Client: Which surface of the target does this antibody Fv cover?

Consultant: The target is a bacterial peptidase M15A C-terminal domain-containing protein, and the Fv covers a helical patch and neighboring loops. All structures and binding effects here come from a prediction model, not from experiments.

Client: Here is the target: MKYFKMSEFNCKETGENEMDIHFLRRLDRLRELCKFPFVINSGFRSKKHSVEKVKSMPGTHTMGIAADVKVLNASQRYKLLKHAYAMGFKGIGIAKGFVHVDDRVTESKSWIY

And the starting Fv: VH: EVKLEESGGGLVQPGGSMKLSCVASRFEDYDPSLNWVRQSPEKGLEWVAQIRSKYKNYATHYAESVKGRFTISRDDSKSSVYLQMNNLRAEDTGIYYCTGSYVYNWGQGTLVTVSA VL: DIVMTQAAPSVPVTPGESVSISCRSSKSLLRGGVYIGLYWFLQRPGQSPQLLIYRLIFRDSGVPDRFSGSGSGTAFTLRISRVEAEDVGVYYCMQDFQSPYTFGAGTKLELK

The predicted pose of the binder on its target:
């Protein structure tokens, strides 16, 4: 990877990391296209993570195919969304301070938090 | 691009031992695993062994058919992975590939022939 | 163990035609409703396997968009539109849903 260290994706509650290398390479490419530094708010999540353990089905973060990328302003949000859609990330979640991207194989979805 | 080159194959008698080596062009800190996969006309492609990175304490996994006879190891300072093969059998004959970045990069393979 | 079945041992094709290669698994590969660890490889004559498609639908870097993957839980298809001479070789599917990781027996793509 050109822009990231693996430790940036560790589960913040357990320290575990089972990130998918192909997802990380796609995220590295996304960062290159966006031309601003990515801060990873969340990468891998253990099934025991407080957010994940209450779900009826494991989320994309538990499979190592998702990341929440911090956005500081409207410009960063726009660039990230533009390139994430163009690259075919199939799960895109939009929050005030971050954007969630994932490589789900099912129907493409966008949502707001 | 990471290049992988296997070596150490050859002819060996049943019950014998052999050590395969694989040298990567560079070490990558985020490589999730290194693997050995073998290919024969009779069984096709067969996953053999895996070793994880230092972030997973170099955990190892083996196909049941080789468990107890084969040992995978790695030396990060030399960008190398090894497969020690003991008590070799005719069914172990095949081309042995080293794979990096899980199954993303494949070497050219080294032939192992187990024959009397 | 999960058995991966490629029923057709070979498929003849004329350059410029489109072709589909099928693969079936003995068990559903769907995980968490959103993840399928199914992979496609091409082995050209005299070469090692190379990755084409990972996680059912994603093309590896440098793989032309005329290659596409699709499928559901137990049935998977690799589609090659406008076949070129360089596409000749053996195509393998592989699963990583559970250990041991297993491959199909291969489907050879041949020019007519």
């Amino acid at each position: 990877m050109k822009y990231f260290k693996m430790s940036e994706f560790n589960c913040k509650e357990t320290g575990e990391n089972e990130m998918d290398i192909h997802f990380l390479r796609r995220l590295d490419r996304l960062r290159e296209l966006c031309k601003f530094p990515f801060v990873i708010n969340s990468g891998f999540r253990s099934k025991k993570h407080s957010v994940e353990k209450v779900k009826s089905m494991p989320g994309t973060h538990t499979m190592g195919i998702a990341a929440d990328v911090k956005v500081l302003n409207a410009s960063q949000r726009y660039k990230l969304l533009k390139h994430a859609y163009a690259m075919g990330f199939k799960g895109i979640g939009i929050a005030k301070g971050f954007v969630h991207v994932d490589d789900r194989v099912t129907e493409s979805k966008s949502w707001i938090y | 691009e990471v290049k992988l080159e296997e070596s150490g194959g050859g002819l060996v008698q049943p019950g014998g031992s052999m050590k395969l080596s694989c040298v990567a062009s560079r070490f990558e800190d985020y490589d999730p695993s290194l693997n050995w996969v073998r290919q024969s006309p009779e069984k096709g492609l067969e996953w053999v062994a895996q070793i994880r990175s230092k972030y997973k304490n170099y955990a190892t996994h083996y196909a049941e058919s080789v468990k107890g006879r084969f040992t995978i190891s790695r030396d990060d300072s030399k960008s190398s992975v090894y497969l020690q093969m003991n008590n070799l059998r005719a069914e172990d004959t095949g081309i042995y590939y080293c794979t990096g970045s899980y199954v993303y990069n494949w070497g050219q393979g080294t032939l192992v022939t187990v024959s009397a | 163990d999960i058995v991966m079945t490629q029923a057709a041992p070979s498929v003849p094709v004329t350059p410029g035609e489109s072709v589909s290669i099928s693969c079936r698994s003995s068990k559903s590969l769907l995980r968490g409703g959103v993840y399928i660890g199914l992979y496609w490889f091409l082995q050209r004559p005299g070469q090692s396997p190379q990755l084409l498609i990972y996680r059912l639908i994603f093309r590896d870097s440098g793989v032309p968009d005329r290659f596409s993957g699709s499928g559901s839980g137990t049935a998977f298809t690799l589609r090659i539109s406008r076949v070129e001479a360089e596409d000749v070789g053996v195509y393998y599917c592989m699963q990583d849903f559970q250990s041991p990781y297993t491959f199909g027996a291969g489907t050879k793509l041949e020019l007519k």

Consultant: Numbering is sequential along each chain. H: and L: mark the heavy and light chains, and target residues have no prefix.

Client: What about P to F at position H:32 with F to M at L:58?

Consultant: This mutant is more likely to bind, by the model, and becomes the running best. The CDR-H1 proline touches I21, whereas phenylalanine also reaches M6 and L24, plausibly covering more hydrophobic surface. L:M58 keeps R26 but lets go of D103. Neither change can be credited alone.

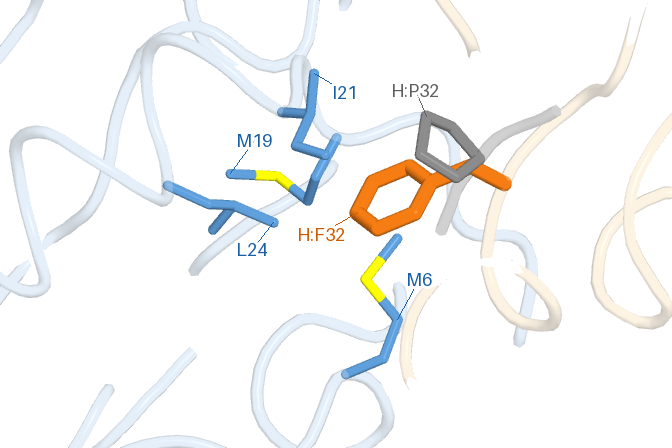
Close-up of P to F at H:32 near M6, I21 and L24, with the old side chain gray, the new one orange and target residues blue. In every panel, a dashed line is a polar contact in that particular model; the discussion ignores those that don't recur across predictions.

Client: And V to I at L:34 with R to N at L:55?

Consultant: That is a large predicted loss, and the model cannot place the Fv confidently. In the running best, L:V34 lies against T60, M63 and R104, while L:R55 in CDR-L2 forms salt bridges with D20 and D103. Losing that positive charge is the likelier cause.

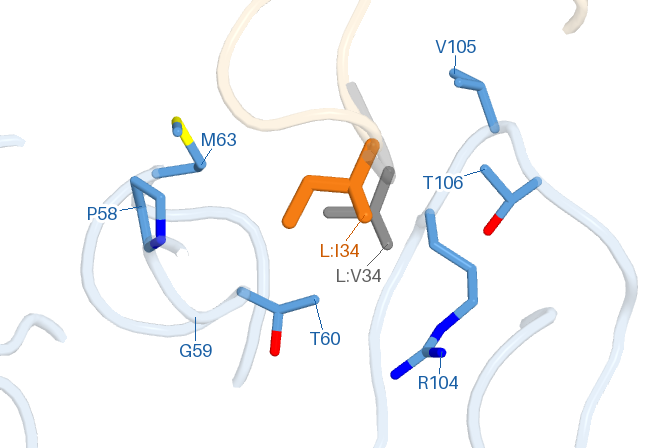
Close-up of V to I at L:34 near T60, M63, R104 and V105.

Client: How do D to Y at H:31 and Y to G at H:102 fare?

Consultant: They are predicted to be beneficial and join the running best. H:31 loses its contact with M6, and H:102 no longer rests on D20. Instead, the backbones of H:G102 and H:V103 hydrogen-bond to H22, and H:V103 meets I21. Removing the ring may let CDR-H3 settle closer.

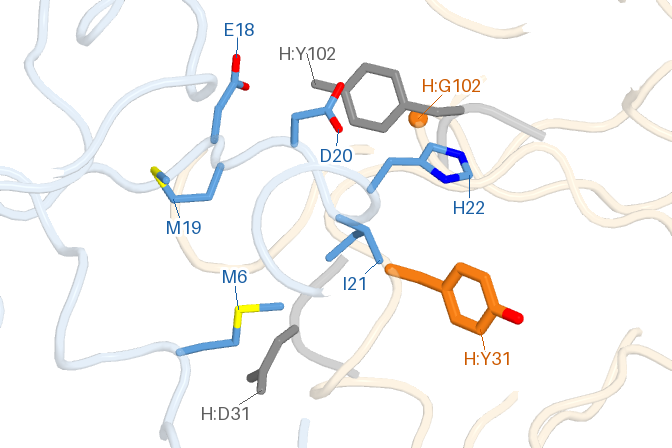
Close-up of Y to G at H:102 and D to Y at H:31 near M6, D20, I21 and H22.

Client: Take R to E at H:26, Y to L at L:54 and L to S at L:56.

Consultant: The combination is computed to be strongly unfavorable. H:26 has no lasting contact either way, and framework position L:54 still touches H22. Serine at L:56 gives up V105, and L:R55 slips off I65, so reduced hydrophobic contact may contribute.

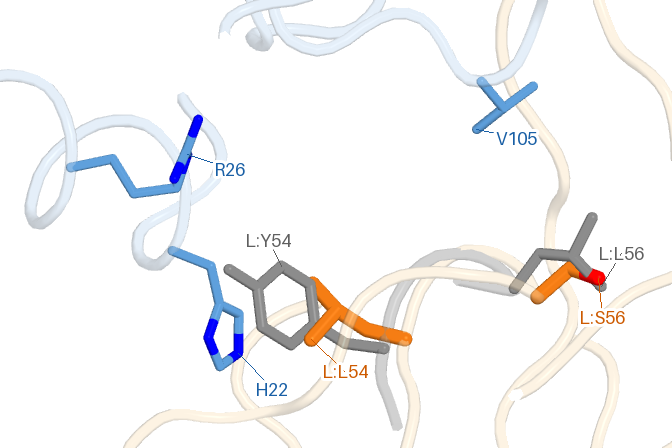
Close-up of Y to L at L:54 and L to S at L:56 near H22, R26 and V105.

Client: What of R to Y at H:52, K to R at H:56 and R to G at L:55?

Consultant: By the model, this mutant is far less likely to bind, and no reliable pose emerges. It removes the arginine pairing with E18 and the one pairing with D20 and D103. Keeping a positive charge at H:56, near E16, apparently cannot compensate.

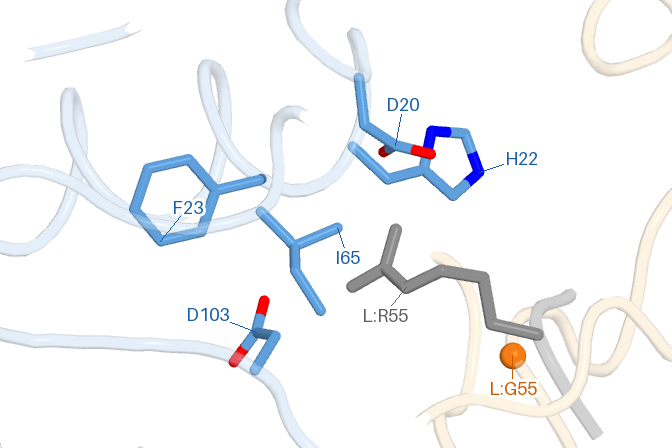
Close-up of R to G at L:55 near D20, I65 and D103.

Client: Suppose we change F to Q at H:32 and Y to S at L:54.

Consultant: That gives a predicted loss. Glutamine only grazes I21, though phenylalanine has no steady contact in this comparison either. Serine still meets H22, but the backbone hydrogen bond from H:V103 to H22 disappears. The ring at L:54 may help support that arrangement.

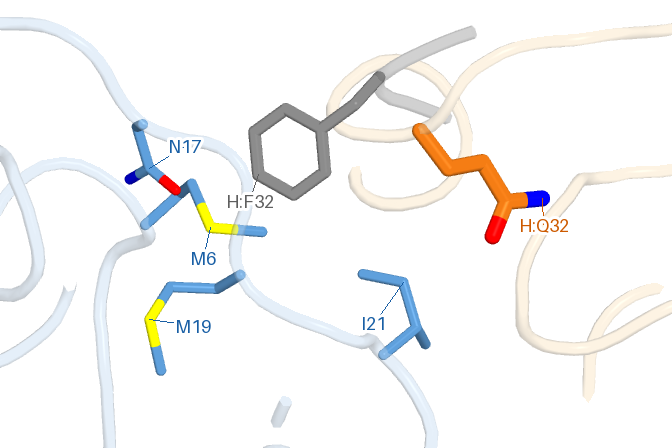
Close-up of F to Q at H:32 near M6, M19 and I21.

Client: And Y to T at L:54 with R to N at L:55?

Consultant: The pair is predicted to be strongly deleterious. Asparagine hydrogen-bonds to D20, probably a poor substitute for arginine's salt bridges and its contact with I65. Threonine stays against H22, while H:V103 loses hold of I21 and H22.

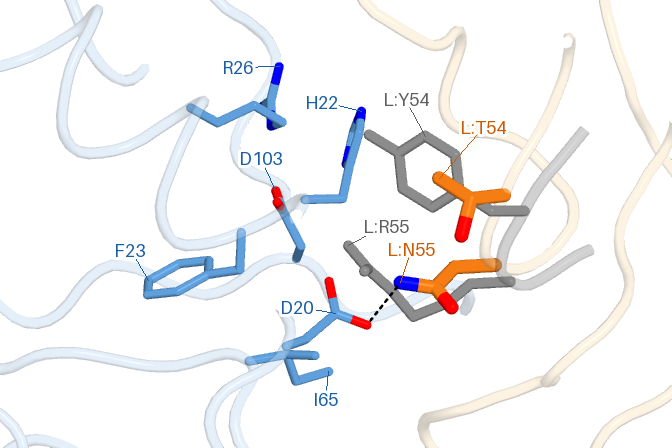
Close-up of R to N at L:55 and Y to T at L:54 near D20, H22, I65 and D103.

Client: How about Y to H at H:30, R to L at L:55 and D to E at L:60?

Consultant: A large loss is predicted, and the pose shifts. H:30 makes no steady contact before or after. Leucine, unable to pair with the aspartates, merely brushes I65, D103 and V105, and the CDR-H3 backbone bonds to H22 vanish. A new salt bridge from L:E60 to R25 does not make up the difference.

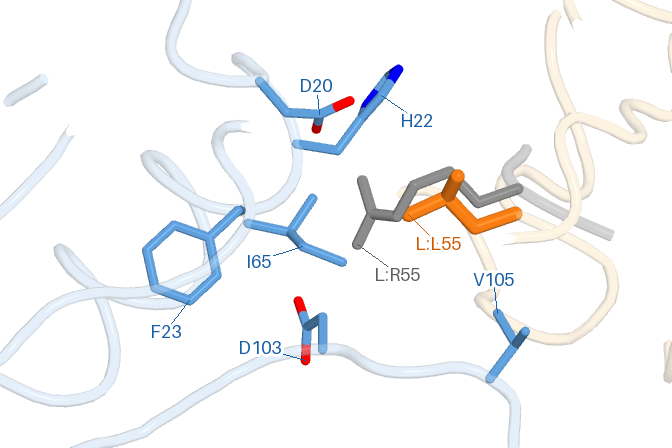
Close-up of R to L at L:55 near D20, I65, D103 and V105.

Client: What happens with Y to V at L:35 and I to W at L:36?

Consultant: These CDR-L1 changes are computed to be unfavorable. Valine, presumably too short, abandons tyrosine's contacts with M63 and I65. Tryptophan keeps V105 and picks up M63, but elsewhere the salt bridge between H:R52 and E18 breaks.

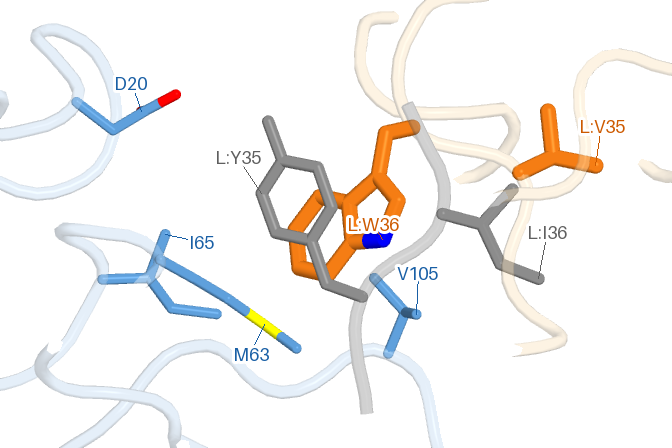
Close-up of I to W at L:36 and Y to V at L:35 near M63, I65 and V105.

Client: Consider Y to M at H:30, R to S at L:55 and I to M at L:57.

Consultant: This mutant is much less likely to bind, by the model. H:30 again lacks steady contact. Serine hardly reaches D20, and methionine at L:57 only skims K90 and V105, where isoleucine sits firmly. The missing salt bridges are again my main suspect.

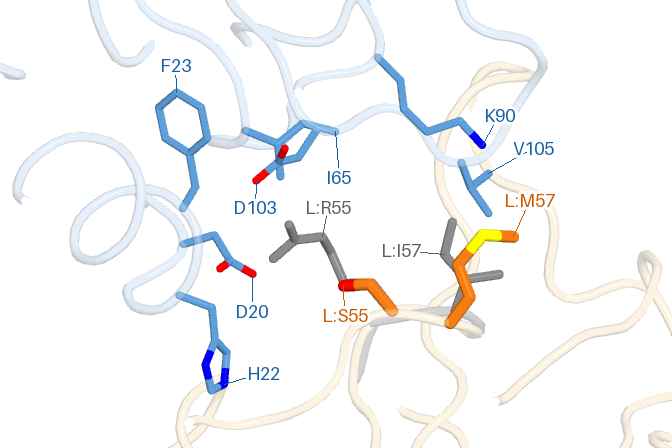
Close-up of R to S at L:55 and I to M at L:57 near D20, K90, D103 and V105.

Client: And Y to I at H:55 with Y to H at L:54?

Consultant: The model predicts a large loss. Isoleucine in CDR-H2 drops tyrosine's contact with N17. Histidine still touches H22, but H:V103 detaches from I21 and H22. Either change could be responsible.

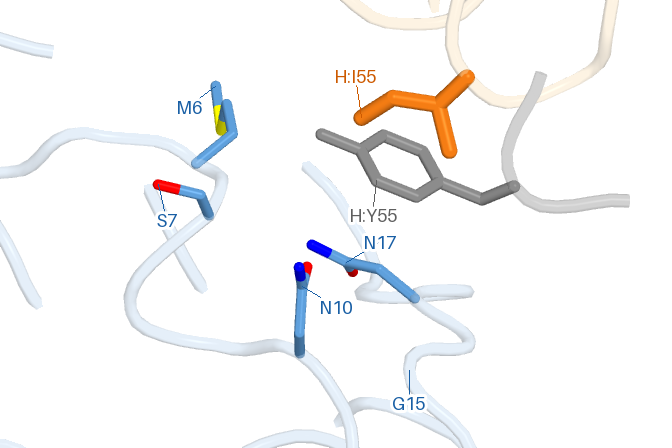
Close-up of Y to I at H:55 near N10, G15 and N17.

Client: What about E to P at H:28, D to F at H:29 and Y to F at H:55?

Consultant: They bring a predicted gain and enter the running best. Proline adds a contact with M6, and neighboring H:F27 now meets I21, although H:F29 has no steady partner. H:F55 keeps N17 and adds E16, suggesting that the ring suffices without its hydroxyl. The credit cannot be divided among them.

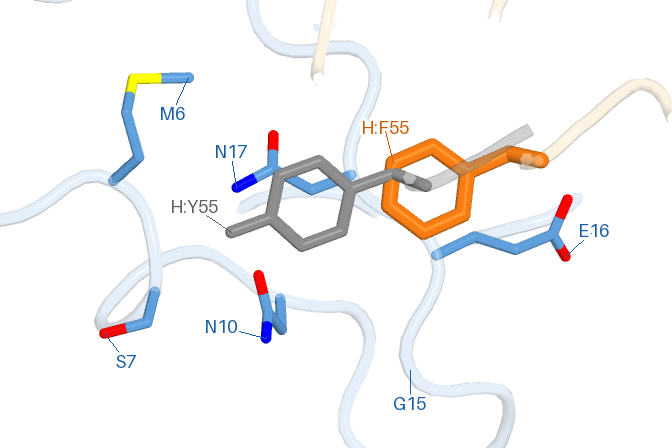
Close-up of Y to F at H:55 near G15, E16 and N17.

Client: How do S to T at H:53 and I to V at L:57 compare?

Consultant: They are predicted to be neutral, so the running best stands. Threonine grazes E18 as serine does, and valine preserves the hydrophobic contact with V105.

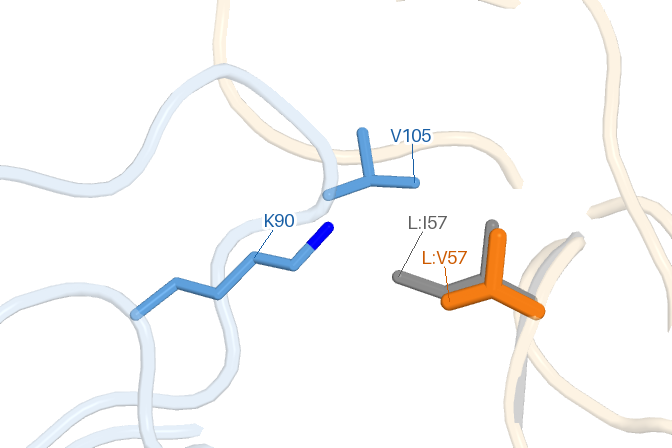
Close-up of I to V at L:57 near K90 and V105.

Client: And S to T at H:53, K to R at H:56 and V to I at L:34?

Consultant: The mutant is about as likely to bind, by the model. H:53 still only grazes E18. Arginine forms salt bridges with E16 and E18, where lysine makes slight contact, and isoleucine adds G59 and M63 while keeping the backbone hydrogen bond to V105. The contacts do not explain why no gain follows.

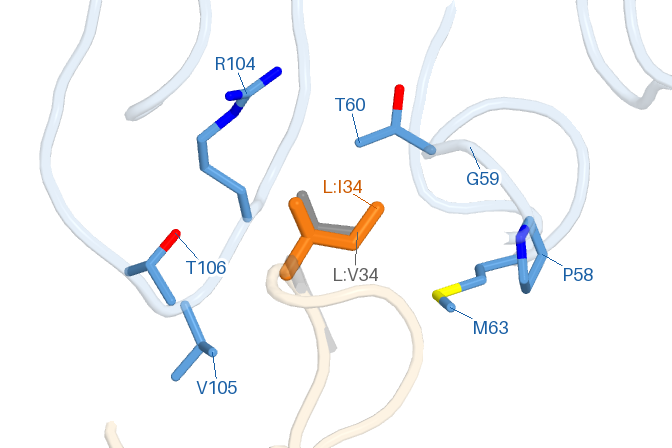
Close-up of V to I at L:34 near G59, T60, M63 and V105.

Client: What about just K to R at H:56 and V to I at L:34?

Consultant: This too is computed to be neutral and is not carried forward. The same new contacts appear, so H:T53 does not seem to mask a benefit. Since L:I34 is tolerated here, its earlier loss probably stems from replacing L:R55.

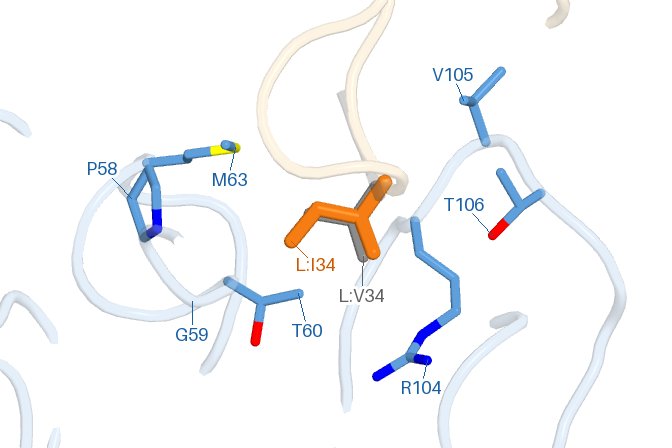
Close-up of V to I at L:34 near T60, M63, R104 and V105.

Client: Which design comes out on top?

Consultant: The one with H:P28, H:F29, H:Y31, H:F32, H:F55, H:G102 and L:M58. By the model, it is far more likely to bind than the start, and its interface is confidently placed.

Its sequence is: VH: EVKLEESGGGLVQPGGSMKLSCVASRFPFYYFSLNWVRQSPEKGLEWVAQIRSKFKNYATHYAESVKGRFTISRDDSKSSVYLQMNNLRAEDTGIYYCTGSGVYNWGQGTLVTVSA VL: DIVMTQAAPSVPVTPGESVSISCRSSKSLLRGGVYIGLYWFLQRPGQSPQLLIYRLIMRDSGVPDRFSGSGSGTAFTLRISRVEAEDVGVYYCMQDFQSPYTFGAGTKLELK

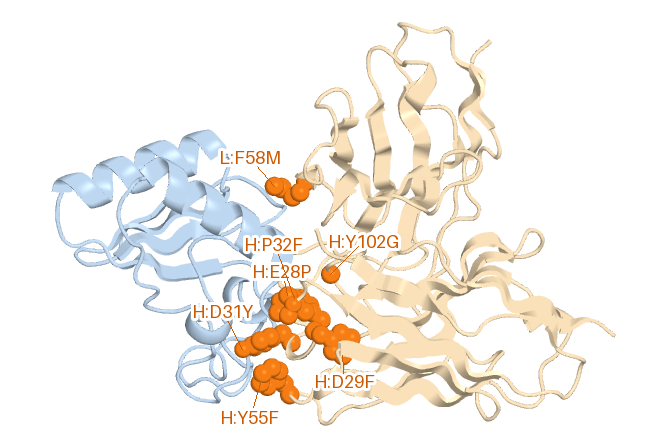
The whole final complex, with the target pale blue, the binder pale orange and side chains that differ from the start as orange spheres.

Client: So what does this target want from a binder?

Consultant: The predictions favor arginine at L:55, pairing with D20 and D103, and at H:52, facing E18. They favor hydrophobic cover of M6 and I21 from H:F27, H:P28, H:Y31 and H:F32, an aromatic ring at H:55 against N17, and glycine at H:102, where the CDR-H3 backbone bonds to H22. On the light chain, they favor tyrosines at L:54 against H22 and L:35 against M63 and I65, with aliphatic side chains at L:34, L:36, L:56 and L:57 around R104 and V105.

Avoid uncharged residues at L:55 and replacing L:Y54: every such mutant is a predicted loss, though each also carries other changes. Extra contacts alone do not guarantee a predicted gain.